Biochemist: How does a helical minibinder cover a surface where methionines and a tryptophan lie among charged arginines? The target is a C-type lysozyme inhibitor domain-containing protein from Sphingomicrobium.

Its sequence is: MKRNAFFLLPLLALATPAYATQGIACSATDDSGVVISLGSGTIPAPTWWANERVGEDWLRLDVGMRWIDDEVIRVMFVADDGVSRAGLLTAKSTGDWSYEGKLERDGIVIPMRCEPN

The 93-residue starting binder is: SIKEEIEEALEQLNEVIKELKEAIKEVPEELKEILEERLEFAIDLLENFKEEFKEISKGDDEEAYKELKSLKAEVEEQLDFVTKLVEKVKELQ

In silico complex, binder last:
């Protein structure tokens, strides 16, 4: 008898832990390949964090001042020492569930598009 | 009350922003434009917080209270950051 008699496997509802988070995925619109993920928890309060894609990893970017709403994204990144500006991400809503803007970093300007996750 | 706590935090943020503005006057000229950009960010941020506080305060239900708690945490986080920024700007003078 073949072991092909299949059970109805219960659909495991993969109840991942309920993430009380929101996210924004930003990527360069040029060929620089820059990808930044912005995340926020809602409990106890919105605290924004950021990660940049480097190869297969996500590396933390430290967030300083920021303002994010349905019209604008404004995020200042800071260096590990807390002294130096590491970048400035600014984008405005395009009215199509997305934002367009730029990342100013290391003396260069990288065009960016961001979308809510 | 939580509204009084937010008002106090906003006033403290306003005072630290004034301190930042004065501290920038004493930095080397080549740093002023970059730091003035940060000052403008902080000024706009304070105005955004005040506008959000006003809008949330129109309600008095449980949802408004949750939003006030969230706003308080955001204001305090940013107050801490701008305070540290002032300290660093003073090191550049």
């Amino acid at each position: 008898m073949k072991r092909n008699a299949f059970f109805l496997l219960p659909l495991l509802a993969l109840a991942t832990p309920a993430y009380a988070t929101q996210g924004i995925a930003c990527s360069a619109t040029d060929d620089s390949g820059v990808v930044i993920s912005l995340g926020s928890g809602t409990i106890p309060a919105p605290t924004w964090w950021a990660n940049e894609r480097v190869g297969e990893d996500w590396l933390r970017l430290d967030v300083g001042m920021r303002w994010i709403d349905d019209e604008v994204i404004r995020v200042m990144f800071v260096a590990d020492d807390g002294v130096s500006r590491a970048g400035l991400l600014t984008a405005k809503s395009t009215g199509d569930w997305s934002y367009e803007g730029k990342l100013e970093r290391d003396g260069i300007v990288i065009p960016m598009r961001c979308e809510p996750n | 009350s939580i509204k009084e706590e937010i008002e106090e935090a906003l006033e403290q943020l306003n005072e630290v922003i004034k301190e930042l503005k004065e501290a920038i006057k004493e930095v080397p000229e080549e740093l002023k434009e970059i730091l003035e950009e940060r000052l403008e960010f902080a000024i706009d941020l304070l105005e955004n917080f005040k506008e959000e506080f006003k809008e949330i305060s129109k309600g008095d239900d449980e949802e408004a209270y949750k939003e006030l708690k969230s706003l308080k945490a955001e204001v305090e986080e940013q107050l801490d950051f701008v305070t540290k920024l002032v300290e660093k700007v003073k090191e550049l003078q």

Structural biologist: Every structure and outcome here is computed, and none is measured. Binder helices 2 and 3 lie across target strands bearing Met65, Arg66, Trp67, Arg74 and Met76, and reach the neighboring loops. Each mutant is made from, and compared with, the best design so far, called the template.

Biochemist: Following p.Ser70Gln, how does the binder compare with the template?

Structural biologist: Its predicted binding is comparable, so the template stays. Ser70, on helix 3, grazes the target's Ala45 and Pro46. The longer glutamine also reaches target Thr42, but every contact remains glancing.

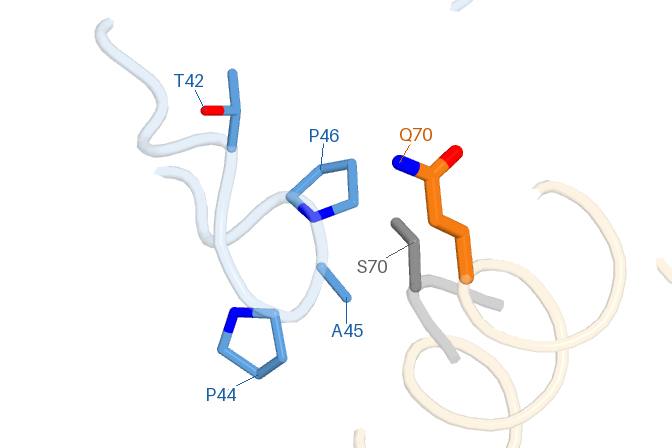
The p.Ser70Gln edit, with the old side chain gray, the new one orange, and target Thr42, Pro44, Ala45 and Pro46 blue. The close-ups each come from a single predicted structure, whose polar contacts are dashed; a bond that most other predictions lack is treated as absent in the text.

Biochemist: I only have budget for improvements. Does p.Glu74Asp with p.Val75Ile qualify?

Structural biologist: It qualifies; predicted binding goes up, and this becomes the template. On helix 3, the shorter Asp74 keeps the salt bridge to target Arg66 but leaves target Pro46. Neither residue at 75 makes lasting target contact, and binder Gln78 loses contacts with target Gly64 and Met65. The contacts don't explain the gain.

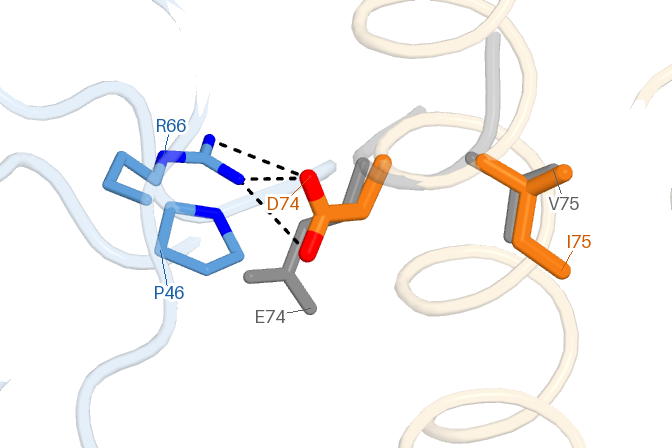
The p.Glu74Asp and p.Val75Ile edits, with target Pro46 and Arg66.

Biochemist: Is p.Arg38His with p.Gln78Glu bad news for binding?

Structural biologist: Yes, modelled binding suffers badly. On helix 2, histidine keeps target Met76 but trades Arg85 for Met65 and a hydrogen bond to the Val83 backbone. Binder Glu78 adds a salt bridge to target Arg66 and lies against Met65. Partly burying that charge may be costly, but neither edit is isolated.

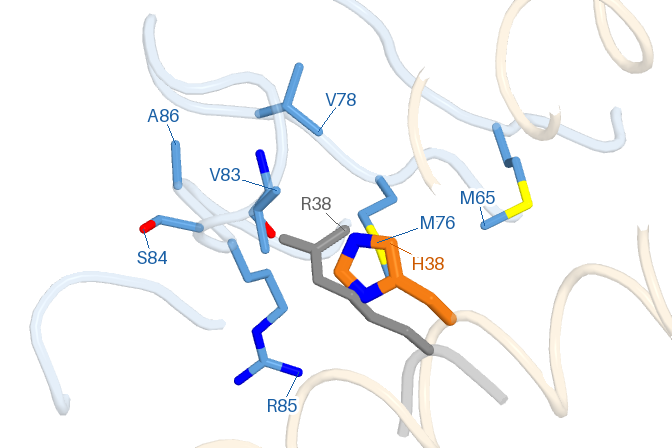
The p.Arg38His edit, with target Met65, Met76, Val83 and Arg85.

Biochemist: Would p.Phe81Thr hurt how the binder sticks?

Structural biologist: Yes, it's predicted to hurt. The ring on helix 3 covers target Gly64, Met65, Val78 and Val83, whereas threonine reaches only Gly64. Losing that hydrophobic cover probably outweighs the packing gained elsewhere.

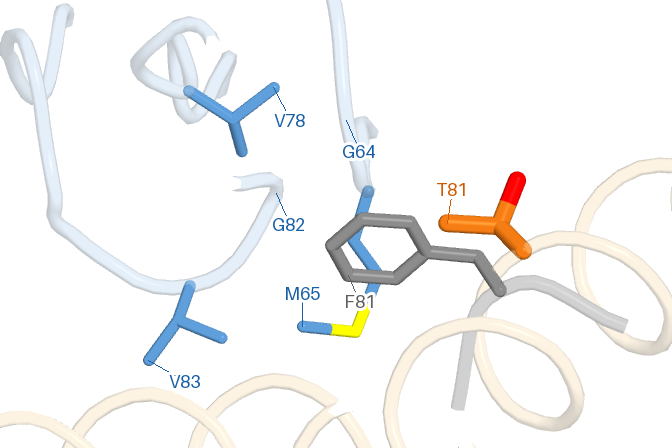
The p.Phe81Thr edit, with target Gly64, Met65, Val78 and Val83.

Biochemist: Does p.Asn48Ala reduce the binder's hold?

Structural biologist: Yes, the predicted hold is greatly reduced. Both asparagine and alanine rest against target Trp67 from helix 2, so the contacts don't account for the drop. The amide may fit the indole in a way a methyl cannot.

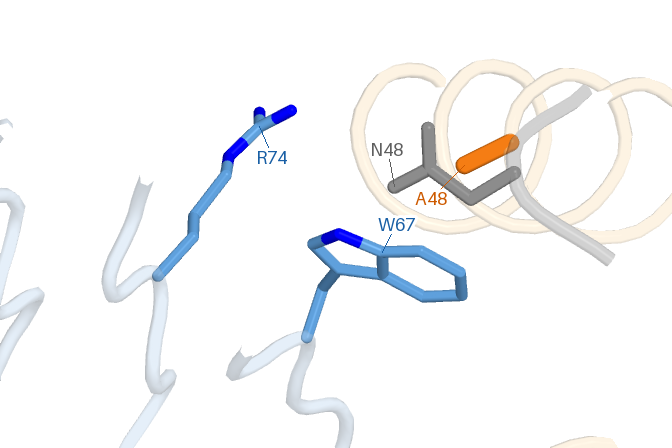
The p.Asn48Ala edit, with target Trp67 and Arg74.

Biochemist: True or false: combining p.Phe41Asp, p.Asp44Glu and p.Val82Phe would cost some binding.

Structural biologist: True, much of the predicted binding is lost. In the template, Phe41 on helix 2 nestles among target Met65, Arg66, Arg74, Met76 and Leu88. Binder Asp44 pairs with target Arg74, and binder Val82 touches Met65. The mutant cannot be placed reliably, so its contacts are unknown. A carboxylate in the ring's greasy site is one plausible cause.

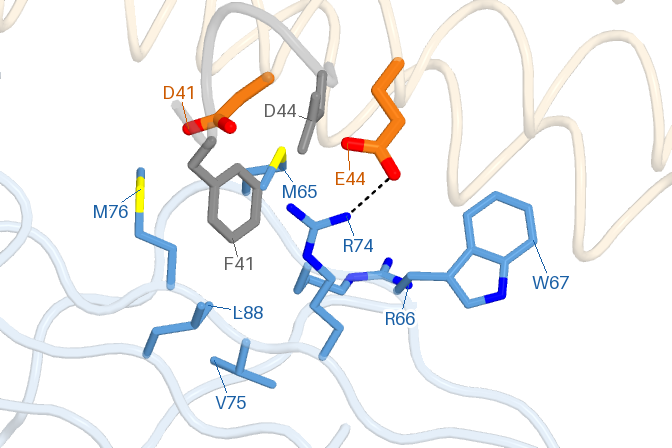
The p.Phe41Asp and p.Asp44Glu edits, with target Met65, Arg74, Met76 and Leu88.

Biochemist: After p.Ile34Trp, p.Leu45Met and p.Glu52Phe, how does the binder compare?

Structural biologist: It is predicted to bind far worse than the template. All three sit on helix 2, where Leu45 and Glu52 lean on target Trp67, Leu45 also meets target Met65, and Ile34 has no consistent partner. Disturbed packing around Trp67 could be responsible, but the mutant's placement is too uncertain to tell.

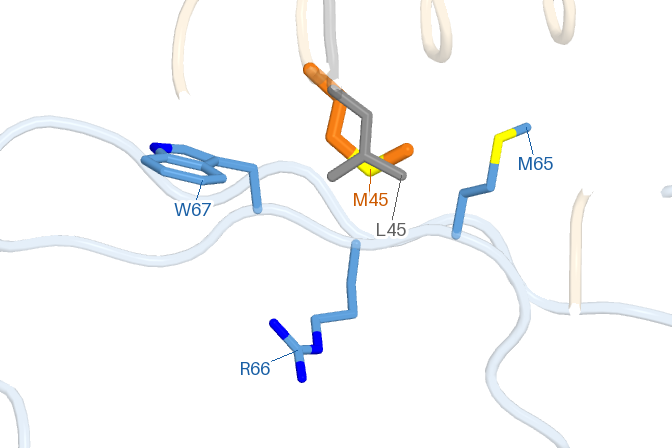
The p.Leu45Met edit, with target Met65, Arg66 and Trp67.

Biochemist: Does p.Asp74Gln earn a place in my budget?

Structural biologist: It doesn't; computed binding goes down. The salt bridge to target Arg66 becomes a hydrogen bond, and renewed contact with target Pro46 does not compensate. That suggests the negative charge matters here.

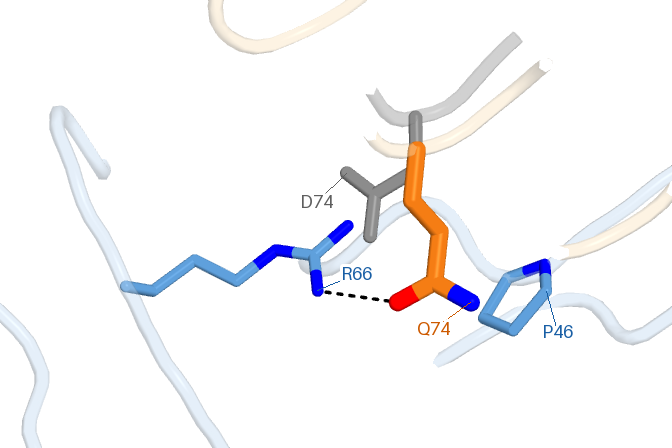
The p.Asp74Gln edit, with target Pro46 and Arg66.

Biochemist: Frankly, is p.Glu37Gln with p.Phe41Trp bad news?

Structural biologist: Yes, predicted binding suffers severely. Neutral Gln37 on helix 2 loses the salt bridge to target Arg85. Trp41 gains the target's Val75 and Thr90 but leaves Arg66. The lost charge, the bulkier ring or both could be to blame.

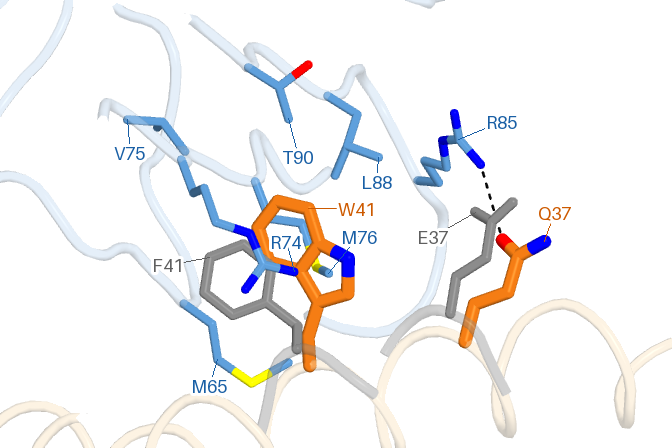
The p.Phe41Trp and p.Glu37Gln edits, with target Met65, Val75, Met76, Arg85 and Thr90.

Biochemist: Would p.Glu37Pro, p.Phe41Leu and p.Phe49Leu together hurt?

Structural biologist: Yes, they're predicted to hurt a great deal. They remove the acid facing target Arg85, the ring beside target Met65 and Met76, and another helix 2 ring against target Trp67. No dependable bound arrangement emerges. Leucines may underfill those sites, and proline can strain a helix.

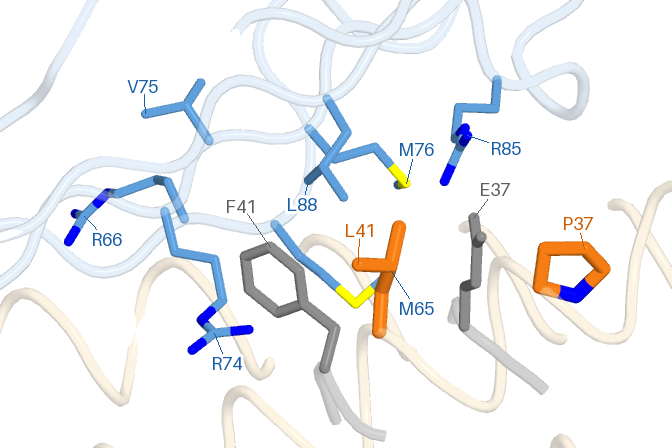
The p.Phe41Leu and p.Glu37Pro edits, with target Met65, Met76, Arg85 and Leu88.

Biochemist: Does p.Ser70Ala loosen the hold?

Structural biologist: No, the modelled hold becomes firmer, and Ala70 joins Asp74 and Ile75 in the template. Serine only skims the target loop from Pro44 to Pro46, while alanine settles against Ala45. A small, helix-favoring methyl seems to suit this nonpolar loop better than polar serine or glutamine.

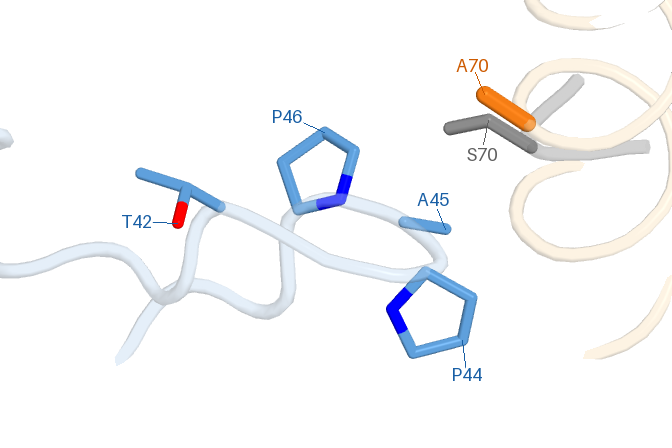
The p.Ser70Ala edit, with target Thr42, Pro44, Ala45 and Pro46.

Biochemist: True or false: p.Glu67Asp would cost binding.

Structural biologist: True, some predicted binding is lost. Glu67 on helix 3 forms a salt bridge with target Lys2 and touches Asn4, and aspartate, perhaps too short, keeps neither. Binder Glu52 and Asp74 also lose target Arg3. These partners lie at the target's possibly flexible N terminus, so that explanation is tentative.

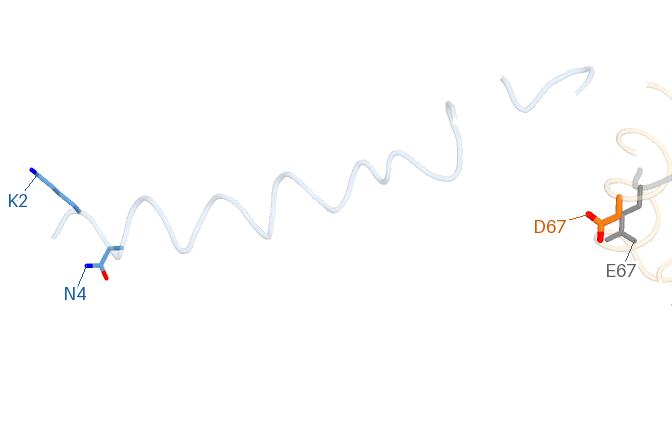
The p.Glu67Asp edit, with target Lys2 and Asn4.

Biochemist: With p.Ile34Leu and p.Glu77Gly, how does binding compare?

Structural biologist: It is expected to be worse than the template's. Leu34 gains contact with target Arg85, but Gly77 forfeits a salt bridge to target Arg66, and binder Val82 leaves target Met65. Glycine may also loosen helix 3, though the two edits' effects can't be separated.

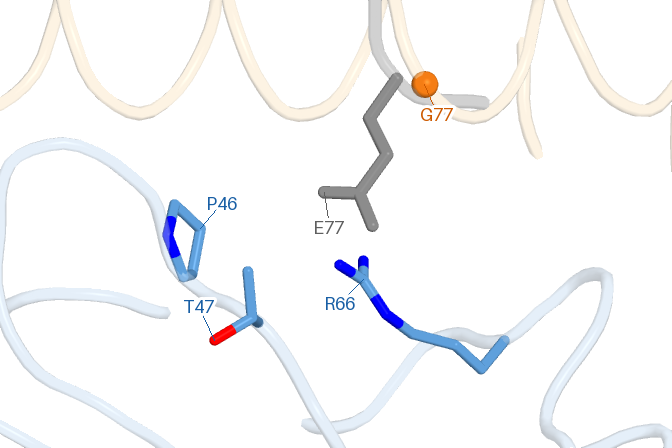
The p.Glu77Gly edit, with target Pro46, Thr47 and Arg66.

Biochemist: Does a mutant with p.Leu31Asp, p.Arg38Gln and p.Val82Ile qualify for my budget?

Structural biologist: It does; predicted binding rises, and all three enter the template. Gln38 keeps target Met76 and the hydrogen bond to the Val83 backbone, while its other packing shifts from Val83 to Met65. Ile82 on helix 3 touches target Met65, as valine does, and position 31 on helix 2 has no stable target contact either way. Removing a positive charge near target Arg85 may help, but no single edit can claim the gain.

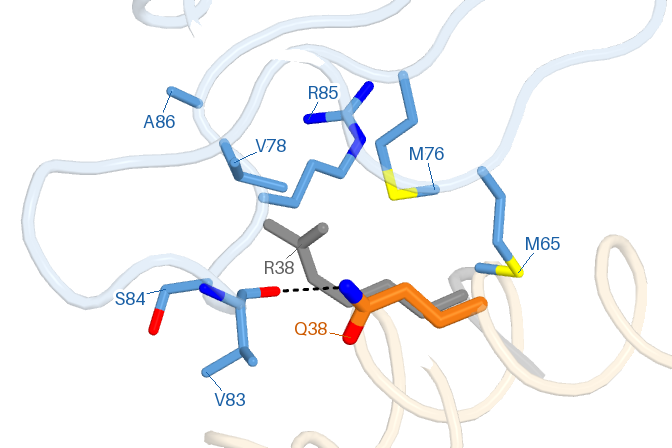
The p.Arg38Gln edit, with target Met65, Met76, Val83 and Arg85.

Biochemist: Is p.Leu45Trp with p.Glu67Ala bad news?

Structural biologist: Yes, computed binding falls sharply. Trp45 retains target Met65 and Trp67 and adds packing and a backbone hydrogen bond at Arg66, but binder Gln78 loses its bond to target Gly64. Position 67 has no lasting partner in this template or the mutant. Crowding by the indole is therefore a reasonable, unproven guess.

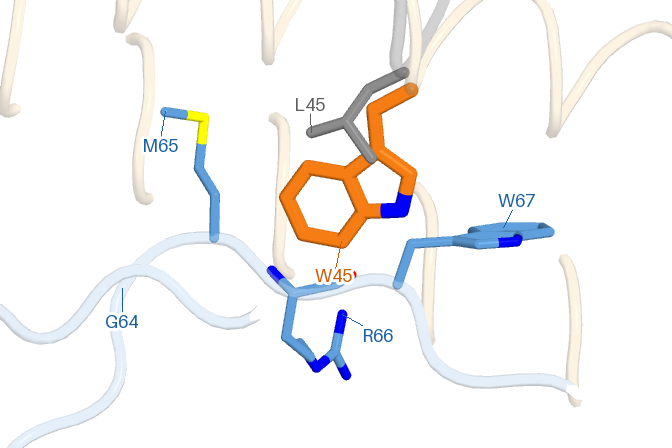
The p.Leu45Trp edit, with target Gly64, Met65, Arg66 and Trp67.

Biochemist: Would p.Ile34Glu with p.Glu37Pro hurt how it sticks?

Structural biologist: No, the prediction shows no real effect, and the template stays. Ile34's packing and Glu37's salt bridge with target Arg85 both fade to light touches, so they appear dispensable. That shifts suspicion toward the phenylalanine replacements in the earlier mutants that also change position 37.

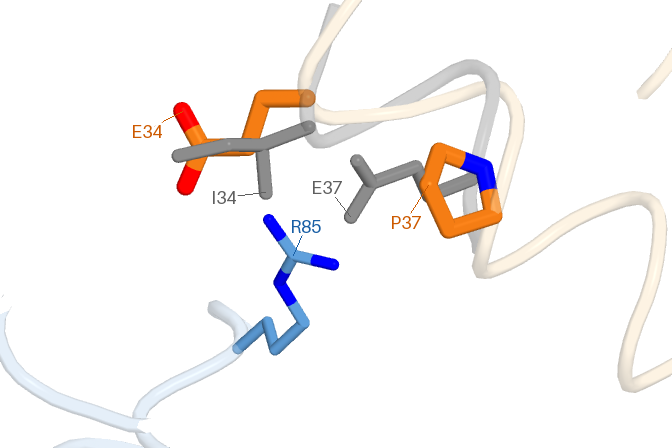
The p.Glu37Pro and p.Ile34Glu edits, with target Arg85.

Biochemist: Which design comes out best overall?

Structural biologist: The one carrying p.Leu31Asp, p.Arg38Gln, p.Ser70Ala, p.Glu74Asp, p.Val75Ile and p.Val82Ile. It is predicted to bind far better than the start, with a confidently modelled interface.

Its sequence is: SIKEEIEEALEQLNEVIKELKEAIKEVPEEDKEILEEQLEFAIDLLENFKEEFKEISKGDDEEAYKELKALKADIEEQLDFITKLVEKVKELQ

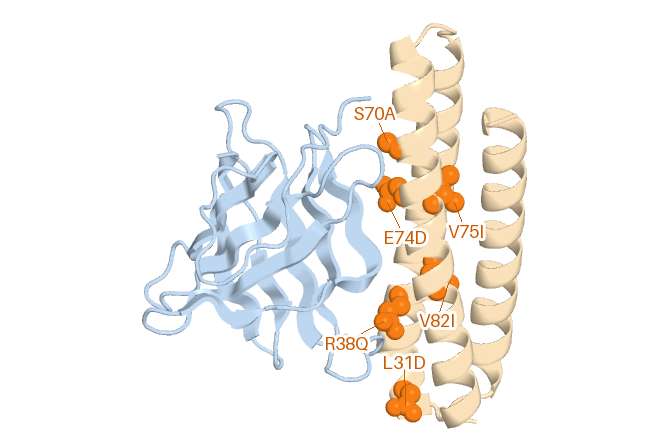
The final complex, with the target pale blue, the binder pale orange, and side chains that differ from the start as orange spheres.

Biochemist: So what does this target want from a binder?

Structural biologist: The predictions favor a closely fitted hydrophobic center. Binder Phe41 and Phe81 cover the target patch around Met65, Met76 and Val78, while binder Leu45, Asn48 and Phe49 meet target Trp67. Single edits support Phe81 and Asn48; evidence for the others comes from combinations.

Around that center, they favor acids at binder positions 74 and 77 facing target Arg66, and a small nonpolar residue at 70. The best design also keeps Asp44 against target Arg74, and has neutral glutamines at 38 and 78 that hydrogen-bond to the target backbone. Binder positions 34 and 37 look tolerant.

The predictions argue against shrinking Phe81 or Asn48, neutralizing Asp74 or shortening Glu67 and, less directly, against replacing Phe41 or Leu45, even with larger side chains that touch more of the target.